The target is the acyl-CoA thioester hydrolase YbgC from Acetobacteraceae: MEHKIDFRIYYEDTDAGGVVYHARYLALAERARTEAIRAQGQAASDLLADYGLAFVVRHAAMDYRAPLRLDDIVCVTTRMTELGAASCRLVQDFHRVGADEAGADCGTLDVRLACIRAGDGRAARFPPRWRDLLRALVA

The starting binder is an antibody Fv: VH: QVQLVQSGAEVKKPGASVKVSCKASGYTFTKYNLHWVRQAPGQGLEWMGRIFPDAGSAKYAPRLQDRVTMTRDTSTSTVYMELSSLRSEDTAVYYCARFRIISKDNYWGQGTTVTVSS VL: DVVMTQSPLSLPVTLGQPASISCKSSQSLENDDVEAILHWFQQRPGQSPRRLIYKASNRDSGVPDRFSGSGSGTDFTLKISRVEAEDVGVYYCMQGFYLPDTFGQGTRLEIK

The predicted pose of the binder on its target:
Amino acid sequence: MEHKIDFRIYYEDTDAGGVVYHARYLALAERARTEAIRAQGQAASDLLADYGLAFVVRHAAMDYRAPLRLDDIVCVTTRMTELGAASCRLVQDFHRVGADEAGADCGTLDVRLACIRAGDGRAARFPPRWRDLLRALVA
Amino acid sequence: QVQLVQSGAEVKKPGASVKVSCKASGYTFTKYNLHWVRQAPGQGLEWMGRIFPDAGSAKYAPRLQDRVTMTRDTSTSTVYMELSSLRSEDTAVYYCARFRIISKDNYWGQGTTVTVSS
Amino acid sequence: DVVMTQSPLSLPVTLGQPASISCKSSQSLENDDVEAILHWFQQRPGQSPRRLIYKASNRDSGVPDRFSGSGSGTDFTLKISRVEAEDVGVYYCMQGFYLPDTFGQGTRLEIK
């Protein structure tokens, strides 16, 4: 199931050239992943609080195709493309919401997450309930 | 201070539906999952599912998932459990509860008796 | 679904004596990375359930210290060091490691 969420672009997101700074896409994507998990019934903090586990980003590949500017609204979509015992891979697309027609395609993030023990950083298996939660995002 | 107050007893015929409410107070309603647990007369407890009021998302026991729907109204801090296509074996006391894996506290509604009889 | 099996199902006890209730699961309720997710509930006559023990061995708020939980993997135990009259009721274990949550069939504790 694909999850969608809109964000407004603020001054804090833009650089001296008047467009969203490239690193801000990763921040918006993280917020989108957090809300995708919340839509499945868990706060982002629950993994740590209940199990002592955390997500970490192991790899992020971003393709930038069109700029976003102050006051634009971007729709970020999130879908799971791979789900393993201790890791997962997601694709997140950025579309500018506009009055013209279909939103402009602004870019795509391919991200790989791992589950780790918060105390020592070693890889850990997702708890079965969290694996079921993540499975709901599989496209 | 935390309270879960449920709607009153219901008598239903087989094939009908029932909707039980659970009004929460004394805490931030949207931050905690609410569970539904039922108990048939003289029987043990059966977990039916849970709802996360923030997103309105629910997970159901597979045995019930085609007949149960859980919803919420954040403006009244109320959760609803609706069970359709009622059968005599659905006669039970239905509880809402707030508990977590790690939390030291748990809270239960007073229970709602649903009787299904022809 | 994970099957939770309690024994005994009926437990008559003399006041002031210890009581012990066993709970066995059809699958491990833990792994190397996740602690046992096993809870104990008490239901007194005519009342809603309340949780006594979470994560196998931790007492909930307001639970007397005569209640203790232990166990790991598939085998868990609830102990009452000295049974009091208010302890009459039915005790359930519940696992929260796999969906759906599942309860044991209950152990009825009665005073002889």

The site spans target helix and loop residues from Arg38 to Tyr51, and a second stretch from Ala124 to Arg129. VH meets the first through CDR-H2 and CDR-H3, while VL mainly meets the second through CDR-L1 and CDR-L3. Binder residues are marked VH or VL, and unmarked residues belong to the target. Numbering is sequential along each chain.

All structures and outcomes here are computed, with designs compared by a score for the predicted interface, and none is confirmed by experiment. Each trial mutates the current lead, the best design so far.

What happens with lysine in place of VH Arg50 and leucine in place of VH Ile101? The arginine only grazes Gln40, Gly41 and Gln42, while the isoleucine rests against Tyr51. The variant is inferior to the starting design by the score. It has no reliable pose, so contacts cannot show which of these conservative mutations is responsible.

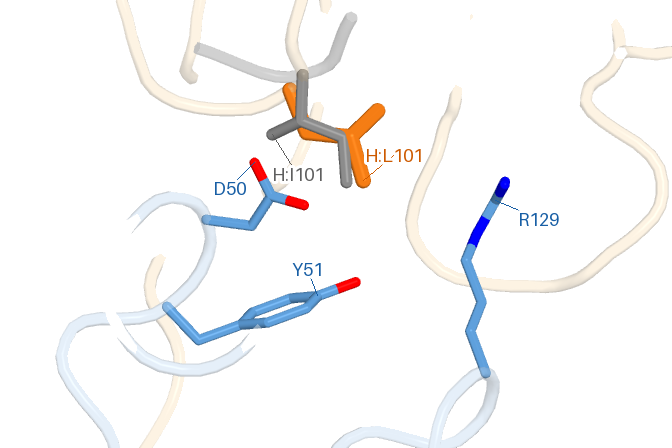
Leucine in place of VH Ile101, with the old side chain gray, the new one orange, and target residues Asp50, Tyr51 and Arg129 blue. Only one of the repeated predictions is pictured each time, with dashes for its possible hydrogen bonds; the discussion ignores those that don't recur across predictions.

How does tryptophan in place of VL Phe97 fare? This CDR-L3 phenylalanine lies against Pro128. By the score the variant is superior, and it becomes the current lead. Tryptophan covers both Pro127 and Pro128, while VL Val34 gives up Pro127 and VL Asp33 reaches Arg117. Prolines pair well with aromatic rings, and the broader indole probably suits this patch.

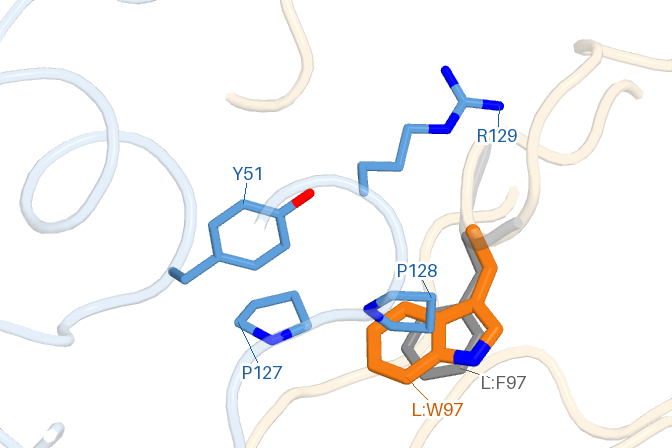
Tryptophan in place of VL Phe97, beside Pro127 and Pro128.

What about threonine in place of VH Asp54, together with lysine in place of VL Val34? The aspartate forms a salt bridge with Arg38, and the valine touches Tyr51. This pair is far inferior by the score, and no dependable pose emerges. Losing the bridge and putting a charge at a nonpolar contact are both plausible causes.

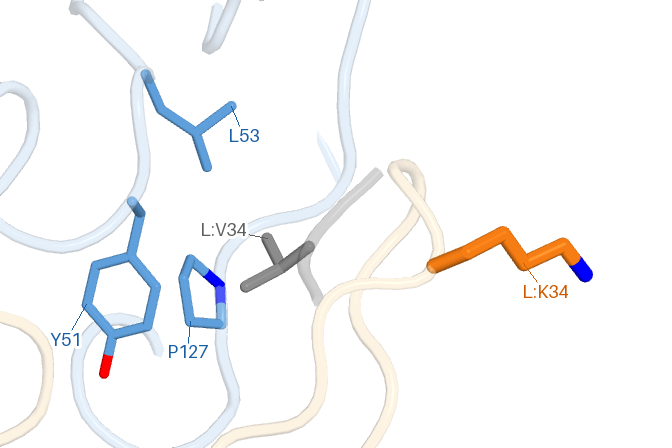
Lysine in place of VL Val34, laid onto the earlier design's pose near Tyr51, Leu53 and Pro127.

What follows from serine in place of VH Asp54 and tyrosine in place of VL Trp97? The old residues hold Arg38 and the two prolines, respectively. The result is inferior by the score. Serine still touches Arg38 but cannot pair with its charge, and tyrosine keeps only Pro128, leaving Pro127 to VL Val34. Either loss could explain the decline.

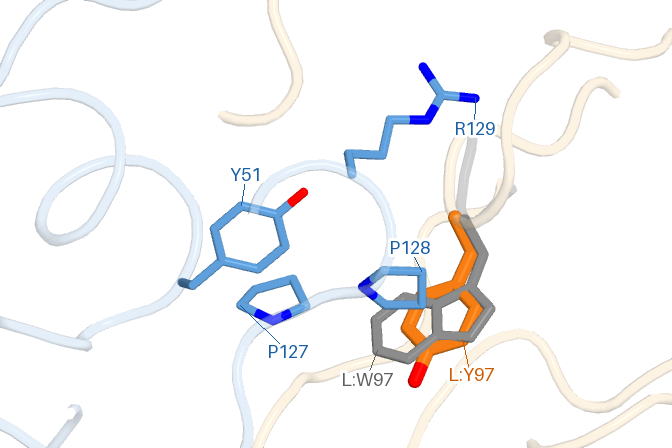
Tyrosine in place of VL Trp97, with Pro127 and Pro128.

How does the design respond to valine in place of VH Ala55 and tryptophan in place of VL Tyr98? The alanine contacts Ala39, and the tyrosine sits on Pro128 while its backbone hydrogen-bonds to Arg129. The variant is about level by the score, so the current lead stays. Valine adds Arg38, and tryptophan preserves both of tyrosine's contacts. Elsewhere, VH Arg50 bonds to the Gln40 backbone and VL Trp97 reaches Tyr51, while VH Ser57 loses its bond to Gly41. Both mutated positions appear to accept extra bulk without clear benefit.

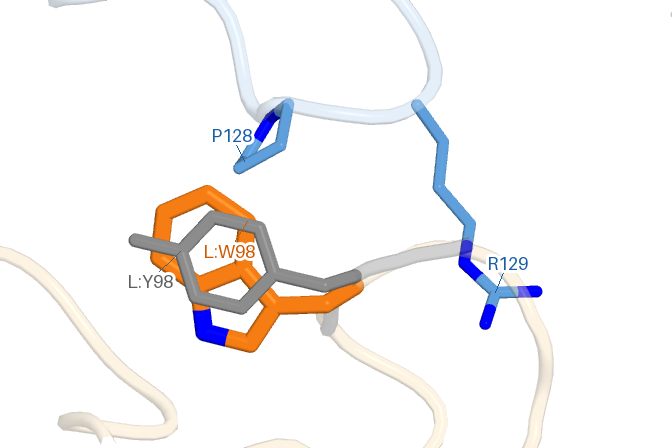
Tryptophan in place of VL Tyr98, next to Pro128 and Arg129.

What does isoleucine in place of VL Asp33 do? This CDR-L1 aspartate lies against Arg117 and Ala124, forms a salt bridge with Arg117 and hydrogen-bonds to the Arg125 backbone. By the score, the mutation leaves the design far inferior. The complex cannot be modelled with confidence, probably because a hydrocarbon side chain offers neither the charge nor the hydrogen bond acceptor that this basic patch favors.

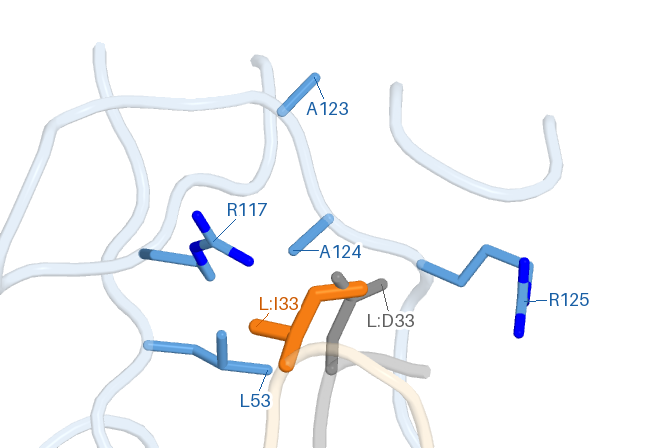
Isoleucine in place of VL Asp33, among Arg117, Ala124 and Arg125.

What comes of aspartate in place of VH Phe52 and proline in place of VH Ile101? The phenylalanine covers Gly41 and Gln42, and the isoleucine meets Asp50 and Tyr51. The combination is far inferior by the score. The new aspartate bonds to the Ala43 backbone but sits near the like charge of Asp46, and proline keeps only Asp50. CDR-H2 also loses contacts with Arg38 and Ala39, and gains elsewhere at Tyr51 and Arg125 do not compensate. Charge repulsion and poorer packing may both contribute.

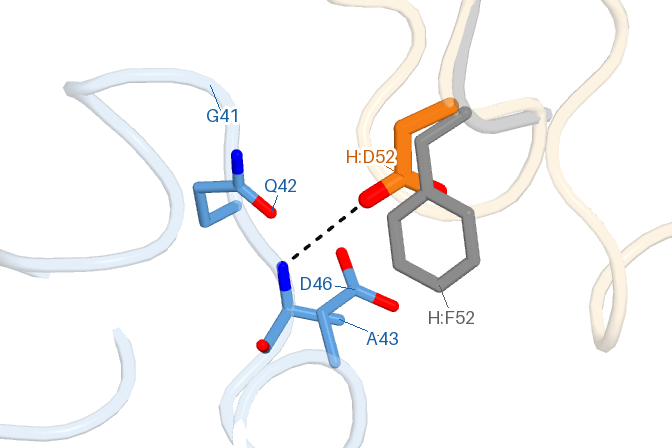
Aspartate in place of VH Phe52 near Gly41, Gln42, Ala43 and Asp46, with the old binder laid onto the new pose.

How does serine in place of VL Asp101 compare? The CDR-L3 aspartate makes a salt bridge with Arg129. Serine proves far inferior by the score, with no trustworthy pose. A short, neutral side chain cannot balance the arginine, which suggests that this charge pair anchors the loop.

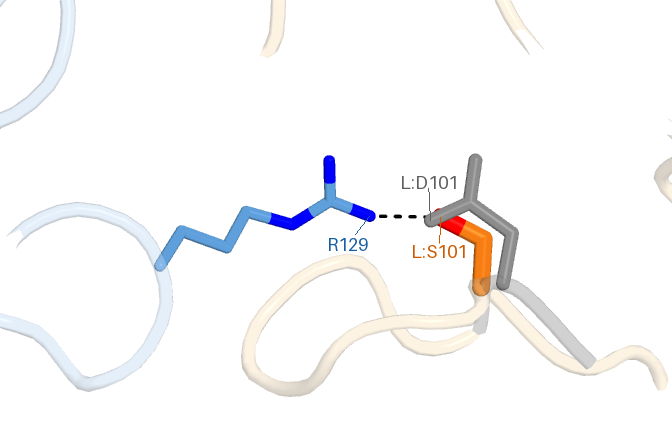
Serine in place of VL Asp101, shown with Arg129.

What happens with histidine in place of VH Asp54? The aspartate both touches Arg38 and pairs with its charge. This variant is inferior by the score. Histidine maintains contact without the salt bridge. New bonds to the target backbone form from VH Asn33 and VL Lys55, while VH Phe52 loses Gln42 and VH Ser57 loses Gly41. Since the mutation stands alone, it suggests that negative charge matters here.

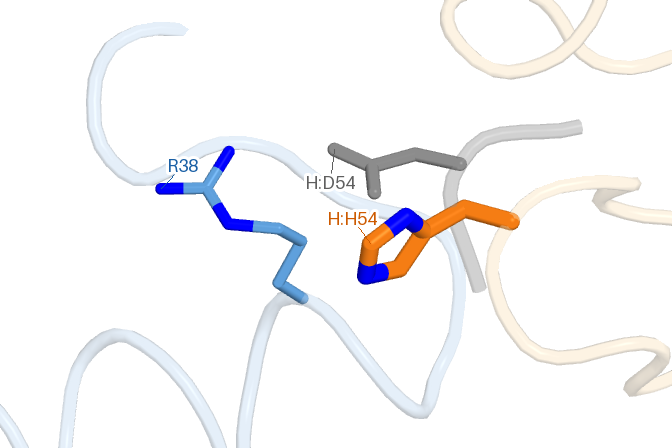
Histidine in place of VH Asp54, beside Arg38.

What about alanine in place of VH Ser57, along with serine in place of VL Asp60? VH Ser57 hydrogen-bonds to the backbones of Ala39 and Gly41, whereas VL Asp60, in CDR-L2, has no consistent target contact. The pair is superior by the score, and both mutations enter the current lead. The alanine only brushes Ala39, Gln40 and Gly41, and the new serine finds no steady partner. The contacts do not explain the gain, and neither mutation can take sole credit.

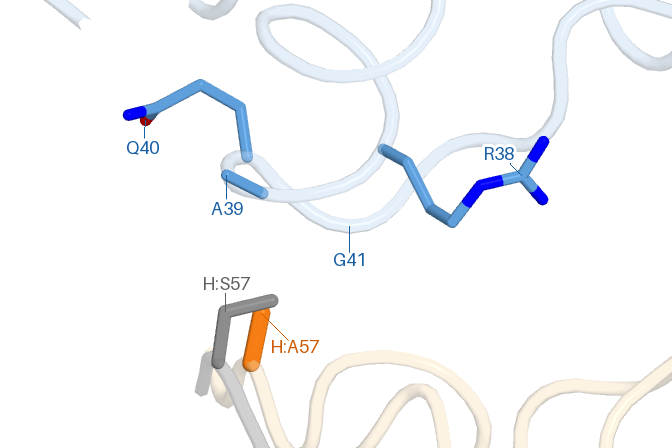
Alanine in place of VH Ser57, with Ala39, Gln40 and Gly41.

Where do threonine in place of VH Ala57 and asparagine in place of VH Arg100 leave the design? The alanine skims Ala39 to Gly41, and the arginine forms salt bridges with Asp46 and Asp50. By the score, the result is inferior. Threonine bonds to the Ala39 backbone, but asparagine makes no lasting contact. VH Ile101 also loses Tyr51, and VH Arg50 comes close to the similarly charged Arg129. The missing salt bridges are a likely cause, though the trial does not isolate them.

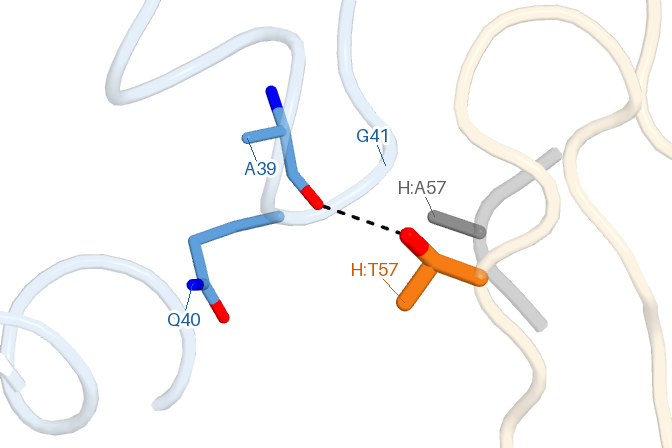
Threonine in place of VH Ala57, near Ala39, Gln40 and Gly41.

What is the effect of phenylalanine in place of VL Trp97 and tyrosine in place of VL Asp101? The tryptophan spans Pro127 and Pro128, and the aspartate pairs with Arg129. The variant is far inferior by the score, and its placement on the target is uncertain. Both mutations may cost something, since earlier single mutations favor tryptophan and aspartate at these positions.

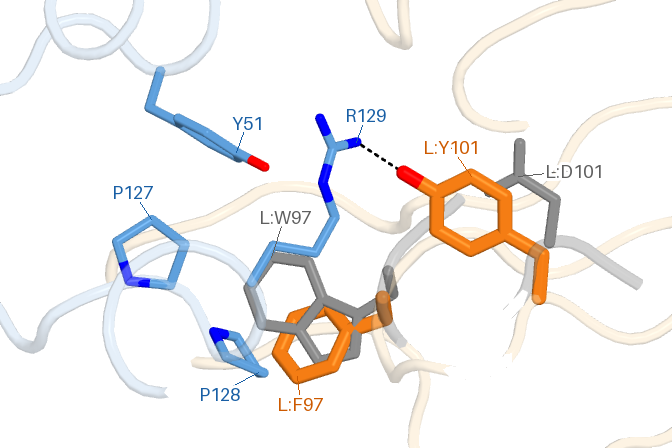
Phenylalanine in place of VL Trp97 and tyrosine in place of VL Asp101, with Pro127, Pro128 and Arg129.

How does tyrosine in place of VL Val34 fare? In the current lead, the valine nestles against Tyr51 and Leu53. Tyrosine is far inferior by the score. It keeps Leu53, leaves Tyr51 and extends to Phe126, Pro127 and Pro128, bonding to the Phe126 backbone. Meanwhile VL Asp33 trades its Arg117 salt bridge for one with Arg125, and VL Trp97 loses Pro127. The large ring seems to gain its contacts at its neighbors' expense.

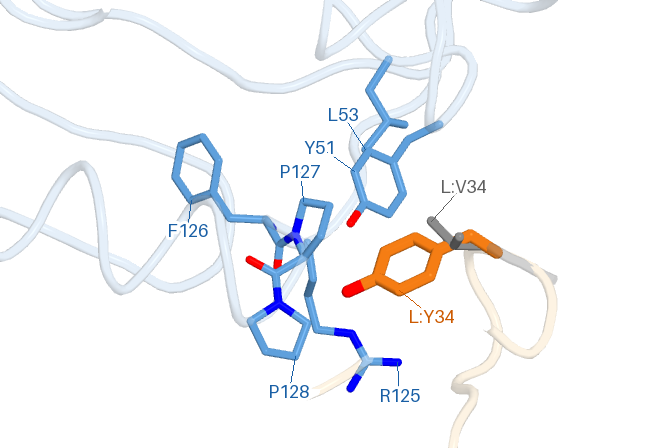
Tyrosine in place of VL Val34, among Tyr51, Leu53, Phe126, Pro127 and Pro128.

What does asparagine in place of VL Gly96 do? The glycine hydrogen-bonds to Arg129 through its backbone. The two designs are roughly equal by the score, and glycine is retained. Asparagine makes the same bond, presumably because this contact needs no particular side chain.

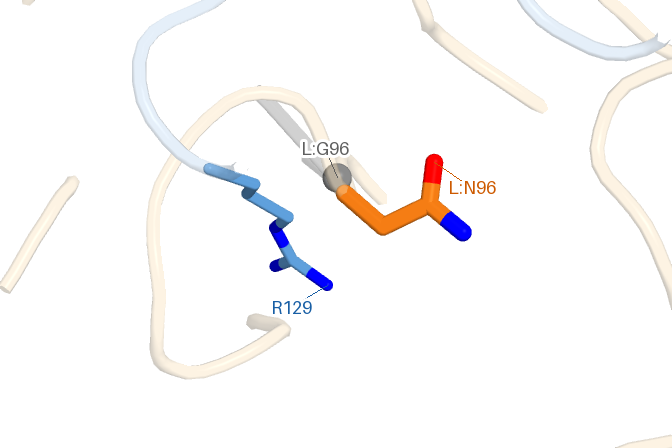
Asparagine in place of VL Gly96, next to Arg129.

What follows from methionine in place of VL Val34? The valine's partners are again Tyr51 and Leu53. This design is inferior by the score. Methionine keeps both, but neighboring VL Asp33 loses Ala124 and its bond to the Arg125 backbone. Taken with the tyrosine and lysine variants, this suggests that longer side chains fit poorly here, even nonpolar ones.

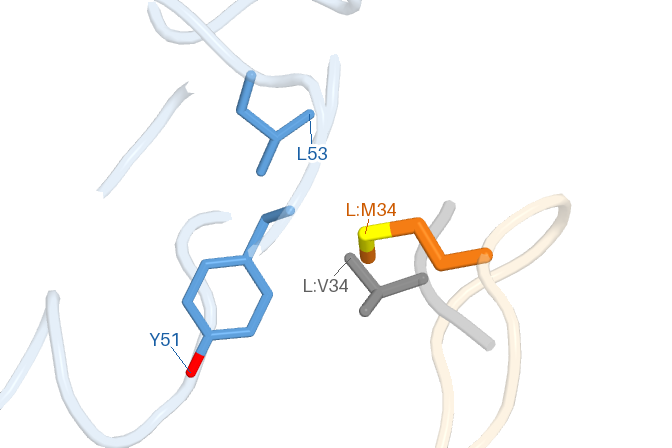
Methionine in place of VL Val34, with Tyr51 and Leu53.

How does lysine in place of VH Asp54 compare? The aspartate still makes its salt bridge with Arg38. By the score, lysine is far inferior. It touches Arg38 but brings a like charge. VH Phe52 shifts from Gln42 and Ala43 to Arg38, and VH Asn33 bonds to the Gly41 backbone. Every replacement tried here removes the negative charge, and reversing it probably adds repulsion.

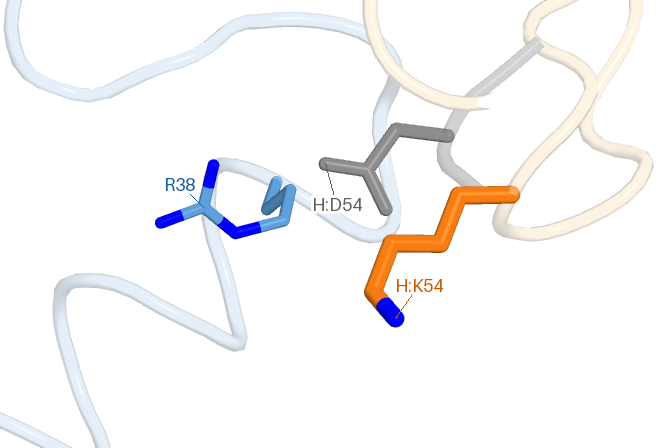
Lysine in place of VH Asp54, shown with Arg38.

What happens with asparagine in place of VH Ile102? This CDR-H3 isoleucine leans on Ala49. The variant is superior by the score and becomes the current lead. Asparagine hydrogen-bonds to the Ala49 backbone and lies against Asp50. An amide probably suits this polar part of the helix better than a hydrocarbon does.

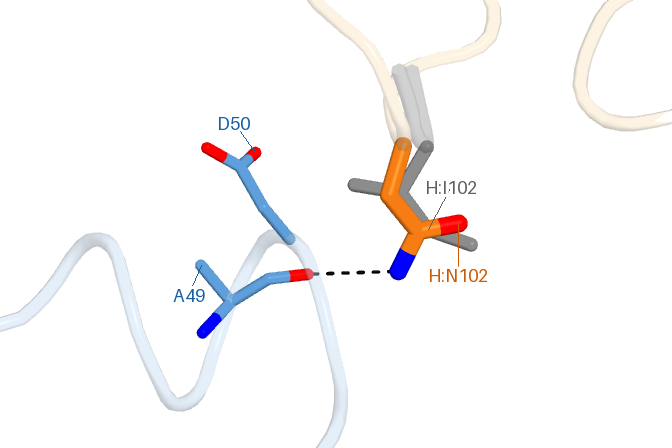
Asparagine in place of VH Ile102, beside Ala49 and Asp50.

That design is the best overall, far superior to the start by the score, and its interface is predicted with confidence. It differs from the start by VH Ala57, VH Asn102, VL Ser60 and VL Trp97: VH: QVQLVQSGAEVKKPGASVKVSCKASGYTFTKYNLHWVRQAPGQGLEWMGRIFPDAGAAKYAPRLQDRVTMTRDTSTSTVYMELSSLRSEDTAVYYCARFRINSKDNYWGQGTTVTVSS VL: DVVMTQSPLSLPVTLGQPASISCKSSQSLENDDVEAILHWFQQRPGQSPRRLIYKASNRSSGVPDRFSGSGSGTDFTLKISRVEAEDVGVYYCMQGWYLPDTFGQGTRLEIK

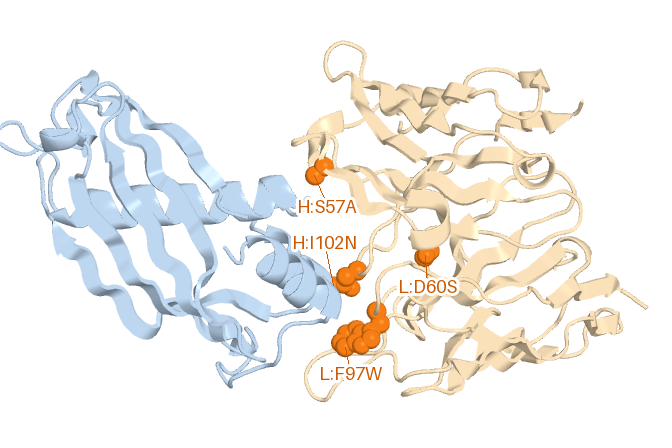
The whole final complex, with the target pale blue, the binder pale orange and the side chains that differ from the start as orange spheres.

The predictions favor a binder that complements this target's charges. That means aspartates at VH 54, VL 33 and VL 101, facing Arg38, Arg117 and Arg129 respectively, each supported by a single mutation. Arginine at VH 100, facing Asp46 and Asp50, also appears useful, though the evidence comes from a paired trial. VL Asp32 pairs with Arg125 in the final model but is untested.

Between the charges, the predictions favor a broad tryptophan at VL 97 against Pro128, a compact valine at VL 34 against Tyr51, and a hydrogen-bonding asparagine at VH 102 by Ala49. Paired trials support keeping the nonpolar VH Phe52 and VH Ile101, and favor VH Ala57 with VL Ser60 as a combination. VL 96 and VL 98 hold Arg129 through their backbones and tolerate the replacements tried. For predicted binding, avoid removing or reversing the paired charges, placing an acid beside Asp46, or enlarging VL 34, where added contacts can displace those of its neighbors.